# Side-chain swaps in a nanobody against a Mesorhizobium response regulator

The target, a response regulator from an unclassified Mesorhizobium: MIEDDLFIAMDVEYMVGECGCVPVGPVSNVEAGLSAVRQNDLDGAVLDVNLGDERVWPVADLLHEQGVPFILATGYSRVEVPERFKECQVLHKPLTEADLFAALDALGLARR

The starting nanobody, numbered sequentially like the target: EVQLVESGGGLVQAGGSLRLSCVASGITGRLKVQAWYRQPPGNERDWVATIRDDRINYADSVKGRFTVSRDNAKNTLYLQMNSLEPEDTATYYCWDWPHFIWGQGTLVTVSS

Predicted starting complex, target first:
């Protein structure tokens, strides 16, 4: 059985582990995110829209190019989400385990 | 270019069954994640079930009553719905990652 490798660009390592996925990260900036995506064979991702003072979009673009599904997390509304990602699943911070697990289930990633 | 077309909805009595179909056409790459969602009247779209490879995840509200299957030769995703109740009334949509597209939906109405 193959474990799911889940790239994380926010501080959810514990929750991801509780889901039965293997966390890759967390990272806190775009450069580190791009390196992690290039260096790993990923099954999915959880992305904070904001990585420090940067937007996550270059990392999201690379994941999309590789066919890796992802979940977006934001503090408020989806008004900042580019049109190309407007149909992505968006969770509002602060995240609960219930919301995160449901979102991962919907992407076929939860192991429990 | 990818299109998703749902069918099989209709009016059914409580306790009855329906089978929904989602035909995918215009496929130029792998379909990694396929899912069923539903939108009850006046409510937001809710996740129902997801298939990724041979792994199938169900929302708790439908476990044991709904079954997902797939016919790869026909690029068709199915949702078998048994023991239907009025709260299952909704427009049912299929969804595809990474294309971020929805079908037009098929209406299921469950009457008492």
């Amino acid at each position: 059985m193959i474990e799911d490798d889940l790239f994380i660009a926010m501080d959810v390592e514990y929750m991801v582990g509780e889901c039965g996925c293997v966390p890759v990260g967390p990272v806190s900036n775009v450069e580190a995110g791009l390196s992690a995506v290039r260096q790993n064979d990923l099954d999915g991702a959880v992305l904070d829209v904001n990585l420090g003072d940067e937007r996550v979009w270059p990392v999201a673009d690379l994941l999309h190019e590789q066919g890796v599904p992802f979940i977006l997390a934001t503090g408020y509304s989806r008004v900042e989400v580019p049109e190309r990602f407007k149909e992505c699943q968006v969770l509002h911070k602060p995240l609960t385990e219930a919301d995160l697990f449901a979102a991962l289930d919907a992407l076929g990633l939860a192991r429990r | 270019e990818v299109q998703l077309v749902e069918s099989g909805g209709g009016l059914v009595q409580a306790g009855g069954s329906l089978r929904l179909s989602c035909v995918a056409s215009g496929i130029t790459g792998r379909l990694k994640v396929q899912a069923w969602y539903r939108q009850p009247p006046g409510n937001e779209r809710d996740w129902v079930a997801t298939i990724r490879d041979d792994r199938i995840n169900y929302a708790d509200s439908v476990k044991g009553r709904f079954t997902v299957s797939r016919d790869n030769a026909k690029n068709t995703l199915y949702l078998q719905m048994n023991s239907l109740e009025p709260e299952d009334t909704a427009t049912y949509y299929c969804w595809d990652w990474p294309h971020f597209i929805w079908g037009q939906g098929t209406l299921v109405t469950v009457s008492s």

All structures and outcomes here were predicted by computation, and none was measured.

## Design 1: R to I at position 52, P to T at 98, F to W at 100

Next to the parent, here the starting nanobody, this design with swaps in CDR2 (52) and CDR3 (98, 100) was predicted to bind far worse. It had no reliable pose. In the parent, R52 had formed a salt bridge with target D43, F100 had rested against target H64, F85 and C88, and P98 had only grazed H64. No single swap could be blamed.

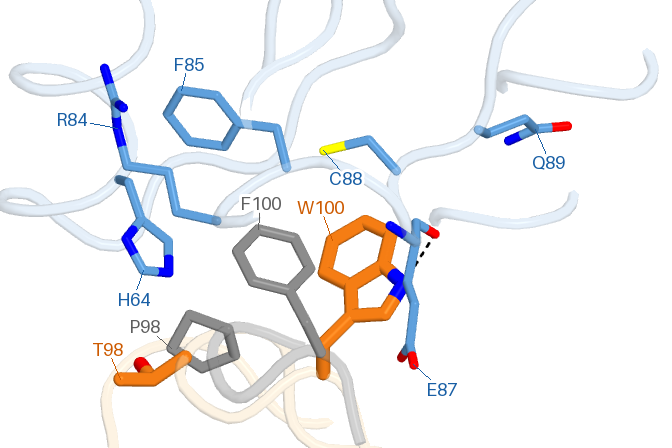
F to W at 100 and P to T at 98 near target H64, F85 and C88, with old side chains gray, new ones orange and target residues blue. Dashes in these pictures mark polar contacts in a single prediction; the discussion ignores those that don't recur across predictions.

## Design 2: R to S at position 52

Judged against the parent, the predicted hold with serine at 52 was far looser. No dependable pose emerged. Besides its salt bridge, the arginine had hydrogen-bonded to the backbone of target D43 and L107 and lain against G108 and L109. Short, uncharged serine presumably gave up contacts on which this parent relied.

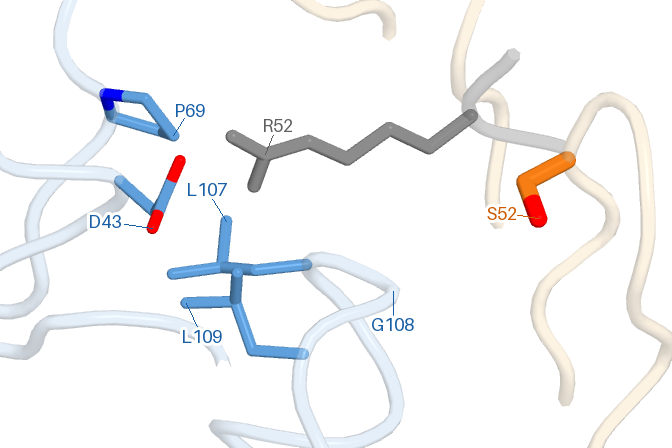
R to S at 52, beside target D43, L107 and G108.

## Design 3: R to F at position 52

One would expect phenylalanine at 52 to make binding much weaker than the parent's. The binding position was again uncertain. The ring offered bulk but no charge or hydrogen-bond donor for target D43 and L107, suggesting that size alone could not replace arginine.

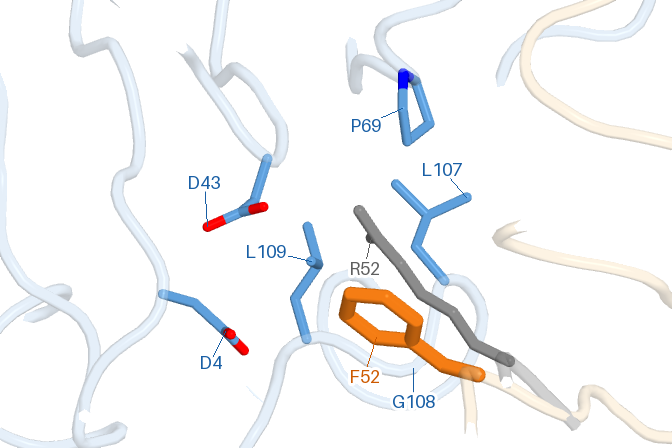
R to F at 52, beside target D43, L107 and L109.

## Design 4: F to L at position 100

With leucine at 100 in CDR3, the modelled hold was stronger. Leucine kept the packing against target F85 and C88 and traded H64 for E87. Binder W95 gained a hydrogen bond to the target's E87 backbone and binder W97 reached H64, although R52 lost its salt bridge. The smaller hydrophobic side chain may have let CDR3 settle more comfortably. This design became the parent.

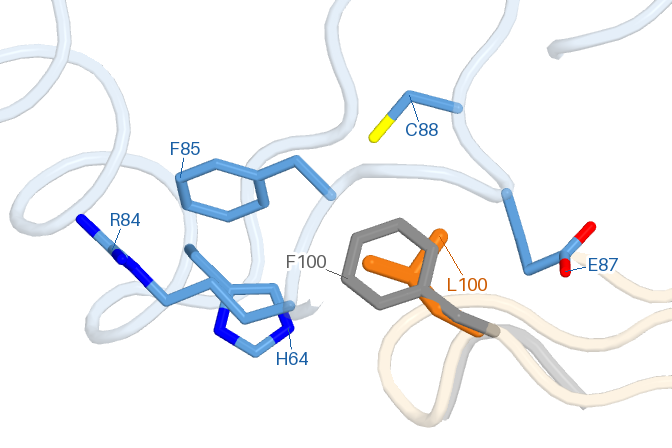
F to L at 100, among target H64, F85, E87 and C88.

## Design 5: T to I at position 50, R to M at 52, P to V at 98

These swaps in CDR2 and CDR3 greatly diminished predicted binding. No convincing pose remained. Binder T50 had hydrogen-bonded to the backbone of target A106, R52 to that of D43 and L107, and P98, through its own backbone, to H64. Removing polar groups from CDR2 was a plausible cause, but the swaps' effects could not be separated.

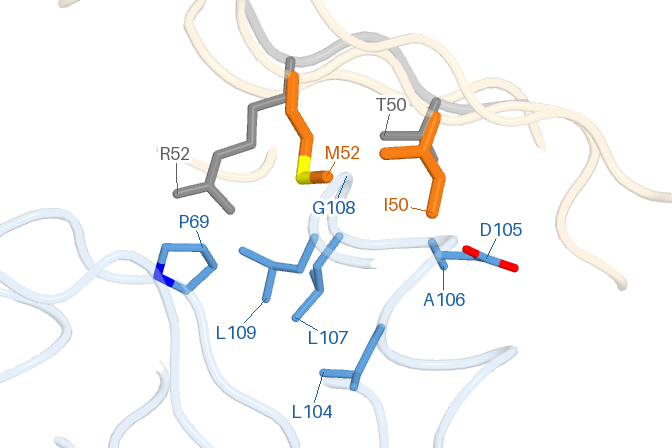
R to M at 52 and T to I at 50, laid onto the parent's pose near target A106, L107 and G108.

## Design 6: R to S at position 30, W to F at 97, P to N at 98

With these swaps in CDR1 (30) and CDR3, the binder was expected to bind more tightly. Neither residue at 30 made steady contact. W97 had lain against target H64, V68, P69 and F70, whereas F97 lay against P69 and the helix residues A106 and L107. N98 hydrogen-bonded to the target's G67 backbone, replacing proline's bond to H64.

Elsewhere, framework Y37 engaged target Q89, while binder V33 and W95 left L107 and W95 lost its bond to E87. The smaller ring may have suited the hydrophobic patch, but the gain belonged to the swaps as a group. All three were carried forward.

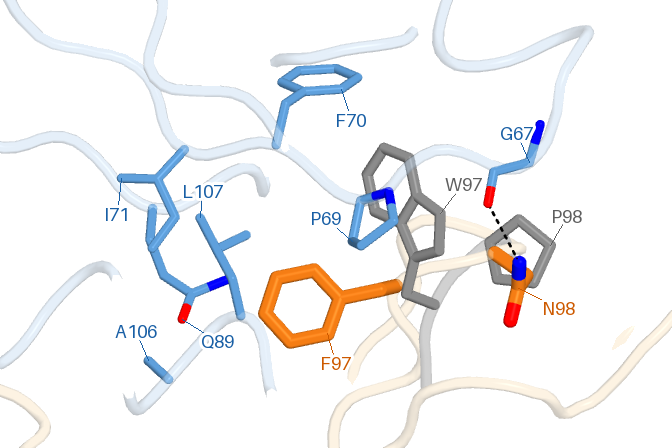
W to F at 97 and P to N at 98, near target G67, P69, A106 and L107.

## Design 7: T to I at position 50, W to K at 95, F to L at 97

Next to the new parent, this design with swaps in CDR2 and CDR3 was predicted to bind far worse. The model could not place it reliably. It gave up the T50 hydroxyl beside target A106, the W95 ring against E87, C88 and Q89, and the F97 ring against P69, A106 and L107. Any of these losses might have contributed.

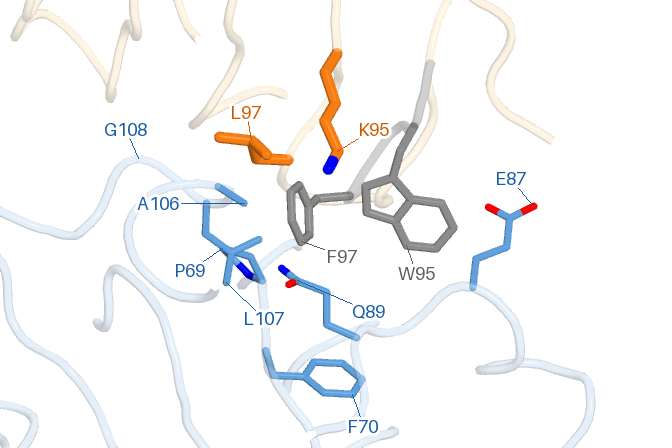
F to L at 97 and W to K at 95, near target P69, E87, Q89 and L107.

## Design 8: N to I at position 98

Judged against the parent, the computed hold with isoleucine at 98 was firmer. Asparagine's hydrogen bond to target G67 gave way to packing on that residue and a bond from the binder's backbone to H64. Glycine leaves its backbone exposed, and a compact nonpolar side chain probably covered it well. This design became the parent.

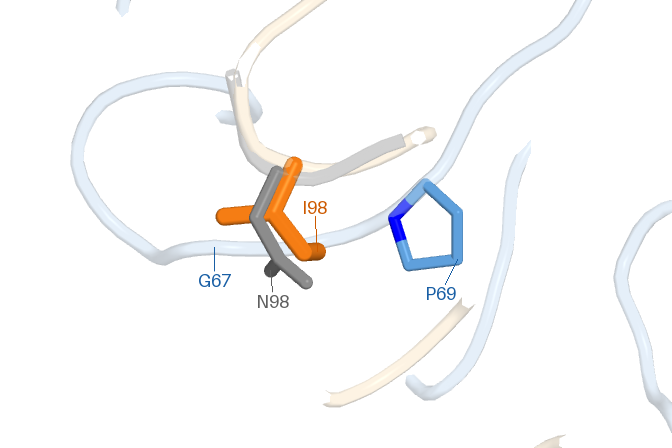
N to I at 98, beside target G67 and P69.

## Design 9: I to R at position 98

One would expect arginine at 98 to weaken binding relative to the parent. The backbone bond to target H64 survived, but the packing on G67 disappeared and the charge found no partner. This supported the inference that isoleucine's side chain contributed by packing.

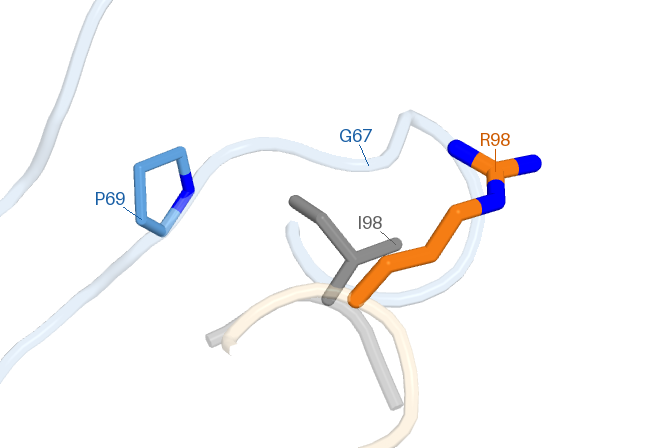
I to R at 98, beside target G67 and P69.

## Design 10: V to A at position 33, I to W at 98, L to F at 100

With these swaps in CDR1 and CDR3, the predicted hold was much weaker. No trustworthy pose was found. Binder V33 had only brushed target P69 and L107, while I98 had covered G67 and L100 had met H64, F85 and C88. The added rings may have crowded CDR3, though their effect was not isolated.

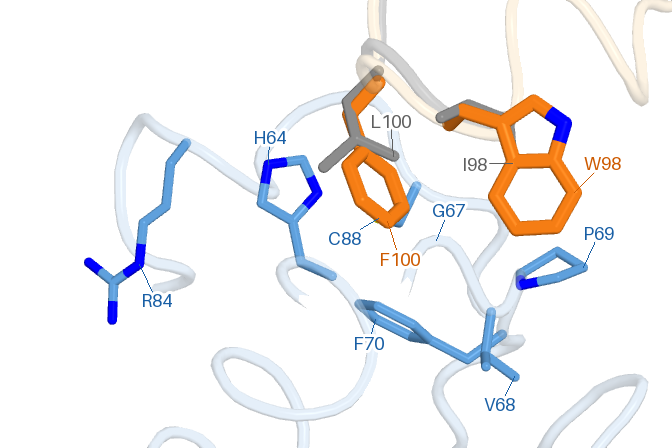
L to F at 100 and I to W at 98, near target H64, G67 and C88.

## Design 11: R to T at position 52

Threonine at 52 roughly preserved predicted binding. It touched only target G108, giving up arginine's salt bridge to D43 and hydrogen bonds to D43 and L107. Binder R55 and N57 gained packing on G108, and V33 on P69, perhaps compensating. Arginine was therefore replaceable here. Since both the substitute and the parent differed from the earlier designs at 52, either could explain the contrast. The parent was retained.

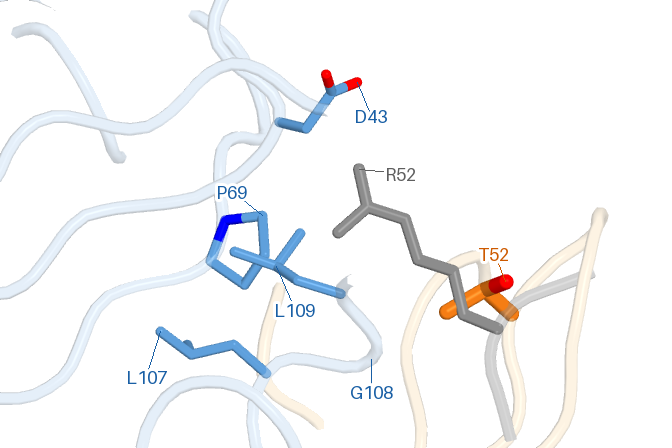
R to T at 52, beside target D43, L107 and G108.

## Design 12: T to W at position 50

With tryptophan at 50 in CDR2, the binder was expected to bind far less tightly. Its placement became uncertain. Threonine had sat close against target A106 and G108, bonding to the A106 backbone. There was probably too little room for an indole ring at this helix end.

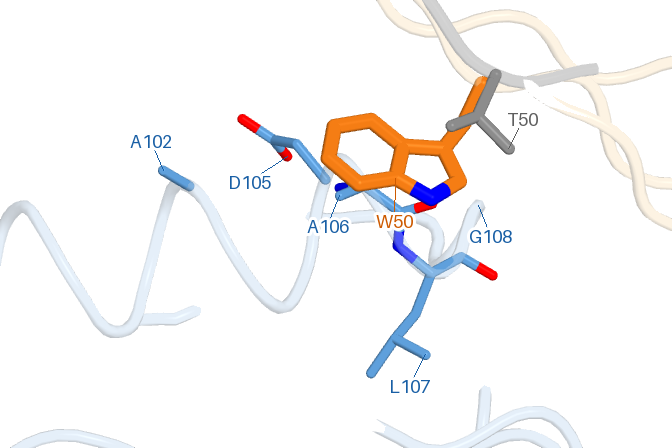
T to W at 50, laid onto the parent's pose near target D105, A106 and G108.

## Design 13: F to I at position 97

Next to the parent, the design with isoleucine at 97 was predicted to bind far worse. Phenylalanine had spanned target P69, strand residue I71 and helix residues A106 and L107. Isoleucine reached only P69 and L107, and binder Y37, R55 and N57 also lost packing. A new hydrogen bond from framework W102 to target E87 evidently did not compensate. With its neighbors unchanged, the shorter, branched side chain seemed a poor fit.

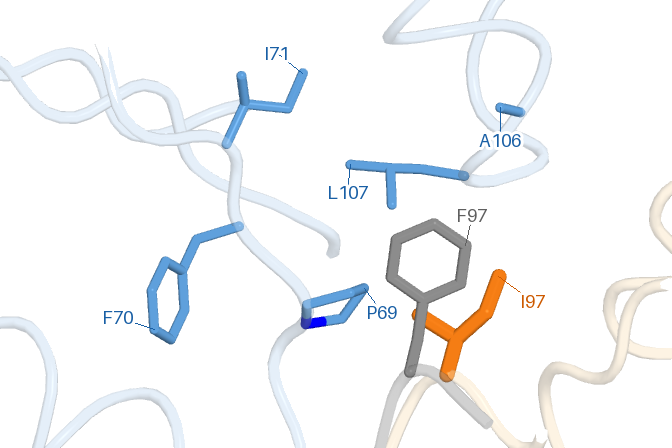
F to I at 97, among target P69, I71, A106 and L107.

## Design 14: L to F at position 100

Judged against the parent, the modelled hold with phenylalanine restored at 100 was looser. The ring kept leucine's contacts with target H64, F85 and C88 and added F70, so the contacts did not explain the decline. The result nevertheless agreed with design 4 in favoring leucine.

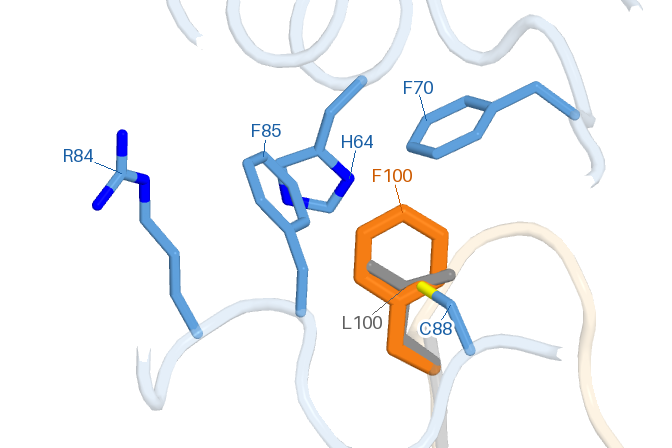
L to F at 100, among target H64, F70, F85 and C88.

## Design 15: F to L at position 97

One would expect leucine at 97 to bind much more weakly than the parent's phenylalanine. Like isoleucine, it kept target P69 and L107 but missed I71 and A106. Binder W95 also left target C88, and I98 lost its bond to H64. Hydrophobicity alone was apparently insufficient.

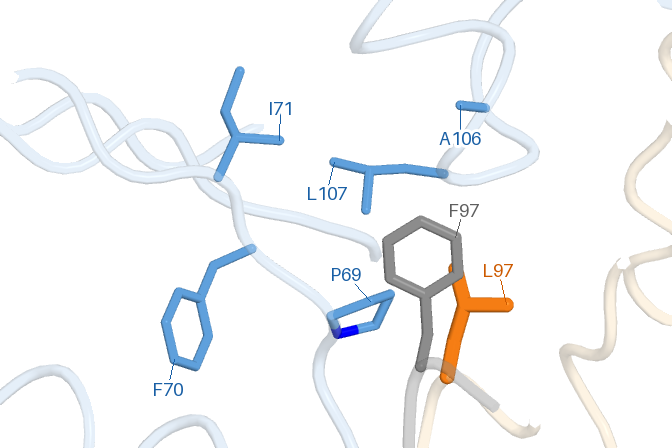
F to L at 97, among target P69, I71, A106 and L107.

## Design 16: F to S at position 97

With serine at 97, the computed hold was far weaker. Serine scarcely reached target P69 and L107, and binder W95 and I98 lost the same contacts as in design 15. A small polar residue probably left the hydrophobic patch uncovered and the surrounding loop poorly supported.

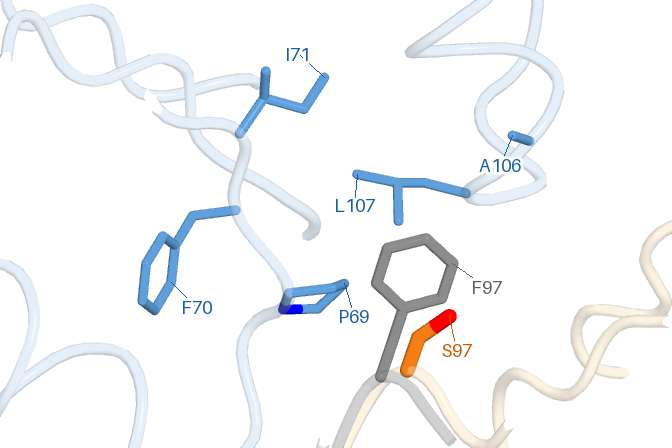
F to S at 97, among target P69, I71, A106 and L107.

## Design 17: R to K at position 55, W to K at 95, F to M at 97

These swaps in CDR2 and CDR3 left predicted binding about the same. Binder R55 had formed a salt bridge with target D4 and contacted G108, L109 and A110, whereas K55 merely sat near the like-charged R111. K95 replaced tryptophan's packing on target E87 and C88 with a hydrogen bond to the E87 backbone. M97 touched only L107, which binder V33 and T50 now also met.

The contacts did not readily explain this tolerance. Flexible methionine may have adapted where branched residues could not, or the other swaps may have compensated. The parent was retained.

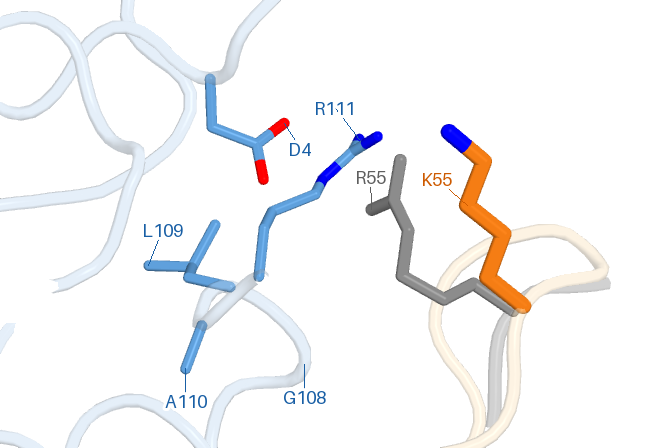
R to K at 55, near target D4, G108 and R111.

## Design 18: T to S at position 50

With serine at 50, the binder was expected to bind about as tightly. Serine kept the hydrogen bond and packing with target A106 and lost only G108. A small hydroxyl-bearing residue thus seemed sufficient. Threonine stayed in the parent.

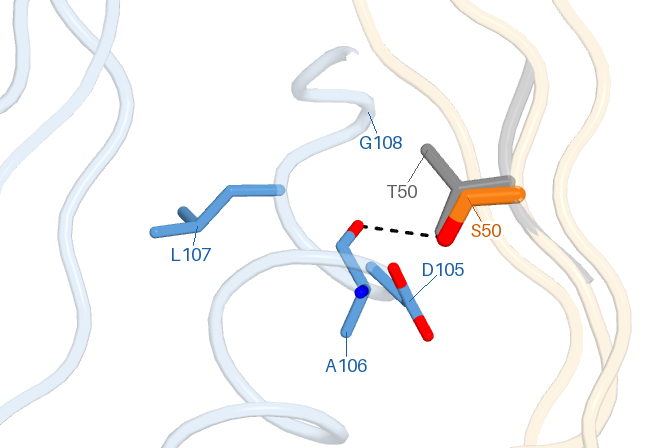
T to S at 50, beside target A106 and G108.

## Design 19: V to F at position 33, I to L at 98, L to I at 100

Next to the parent, this design with swaps in CDR1 and CDR3 was predicted to bind far worse. F33 pressed on target P69, which valine had only skimmed. L98 still covered G67 but lost the bond to H64, and I100 kept leucine's partners. Binder R52 lost its salt bridge, and T50 and W95 lost some packing. Added bulk or altered branching may have shifted the loops, but no swap was isolated.

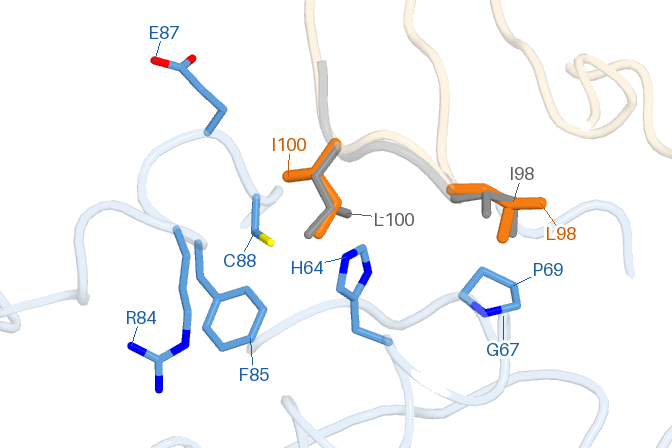
L to I at 100 and I to L at 98, near target H64, G67, F85 and C88.

## The best design

Design 8 was the best overall, with a confidently modelled interface and much better predicted binding than the start. It carried R to S at position 30, W to F at 97, P to I at 98 and F to L at 100.

Its sequence: EVQLVESGGGLVQAGGSLRLSCVASGITGSLKVQAWYRQPPGNERDWVATIRDDRINYADSVKGRFTVSRDNAKNTLYLQMNSLEPEDTATYYCWDFIHLIWGQGTLVTVSS

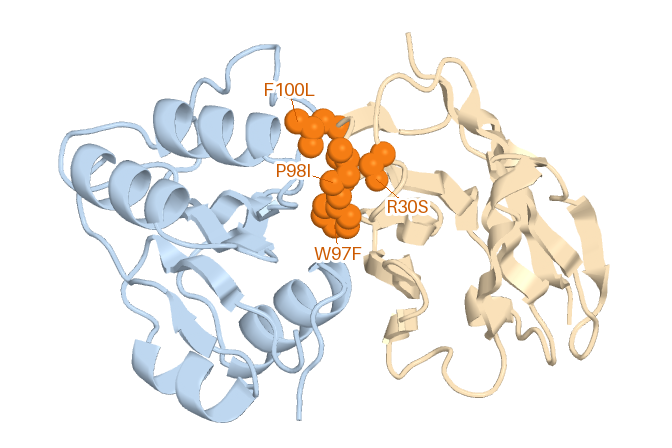
The final complex, with the target pale blue, the binder pale orange and the side chains that differ from the start as orange spheres.

## What this target wants from a binder

The predictions favored well-fitted hydrophobic side chains in CDR3: phenylalanine at 97 across target P69, I71, A106 and L107, isoleucine at 98 over G67, and leucine at 100 against H64, F85 and C88. They disfavored isoleucine, leucine or serine at 97, arginine at 98 and phenylalanine at 100. Methionine at 97 was tolerated in combination with lysines at 55 and 95.

In CDR2, they favored a small hydroxyl-bearing residue at 50 for the target's A106 backbone, and disfavored tryptophan there. Arginine at 52, paired with target D43, was a sound default: threonine matched it in the improved binder, while serine and phenylalanine fared badly in the starting one.

The rest of the modelled interface came from binder R55 at target D4, W47 and N57 around D105, and Y37, W95 and W102 along E87 to Q89. None of these was swapped alone, so their individual importance remained unknown.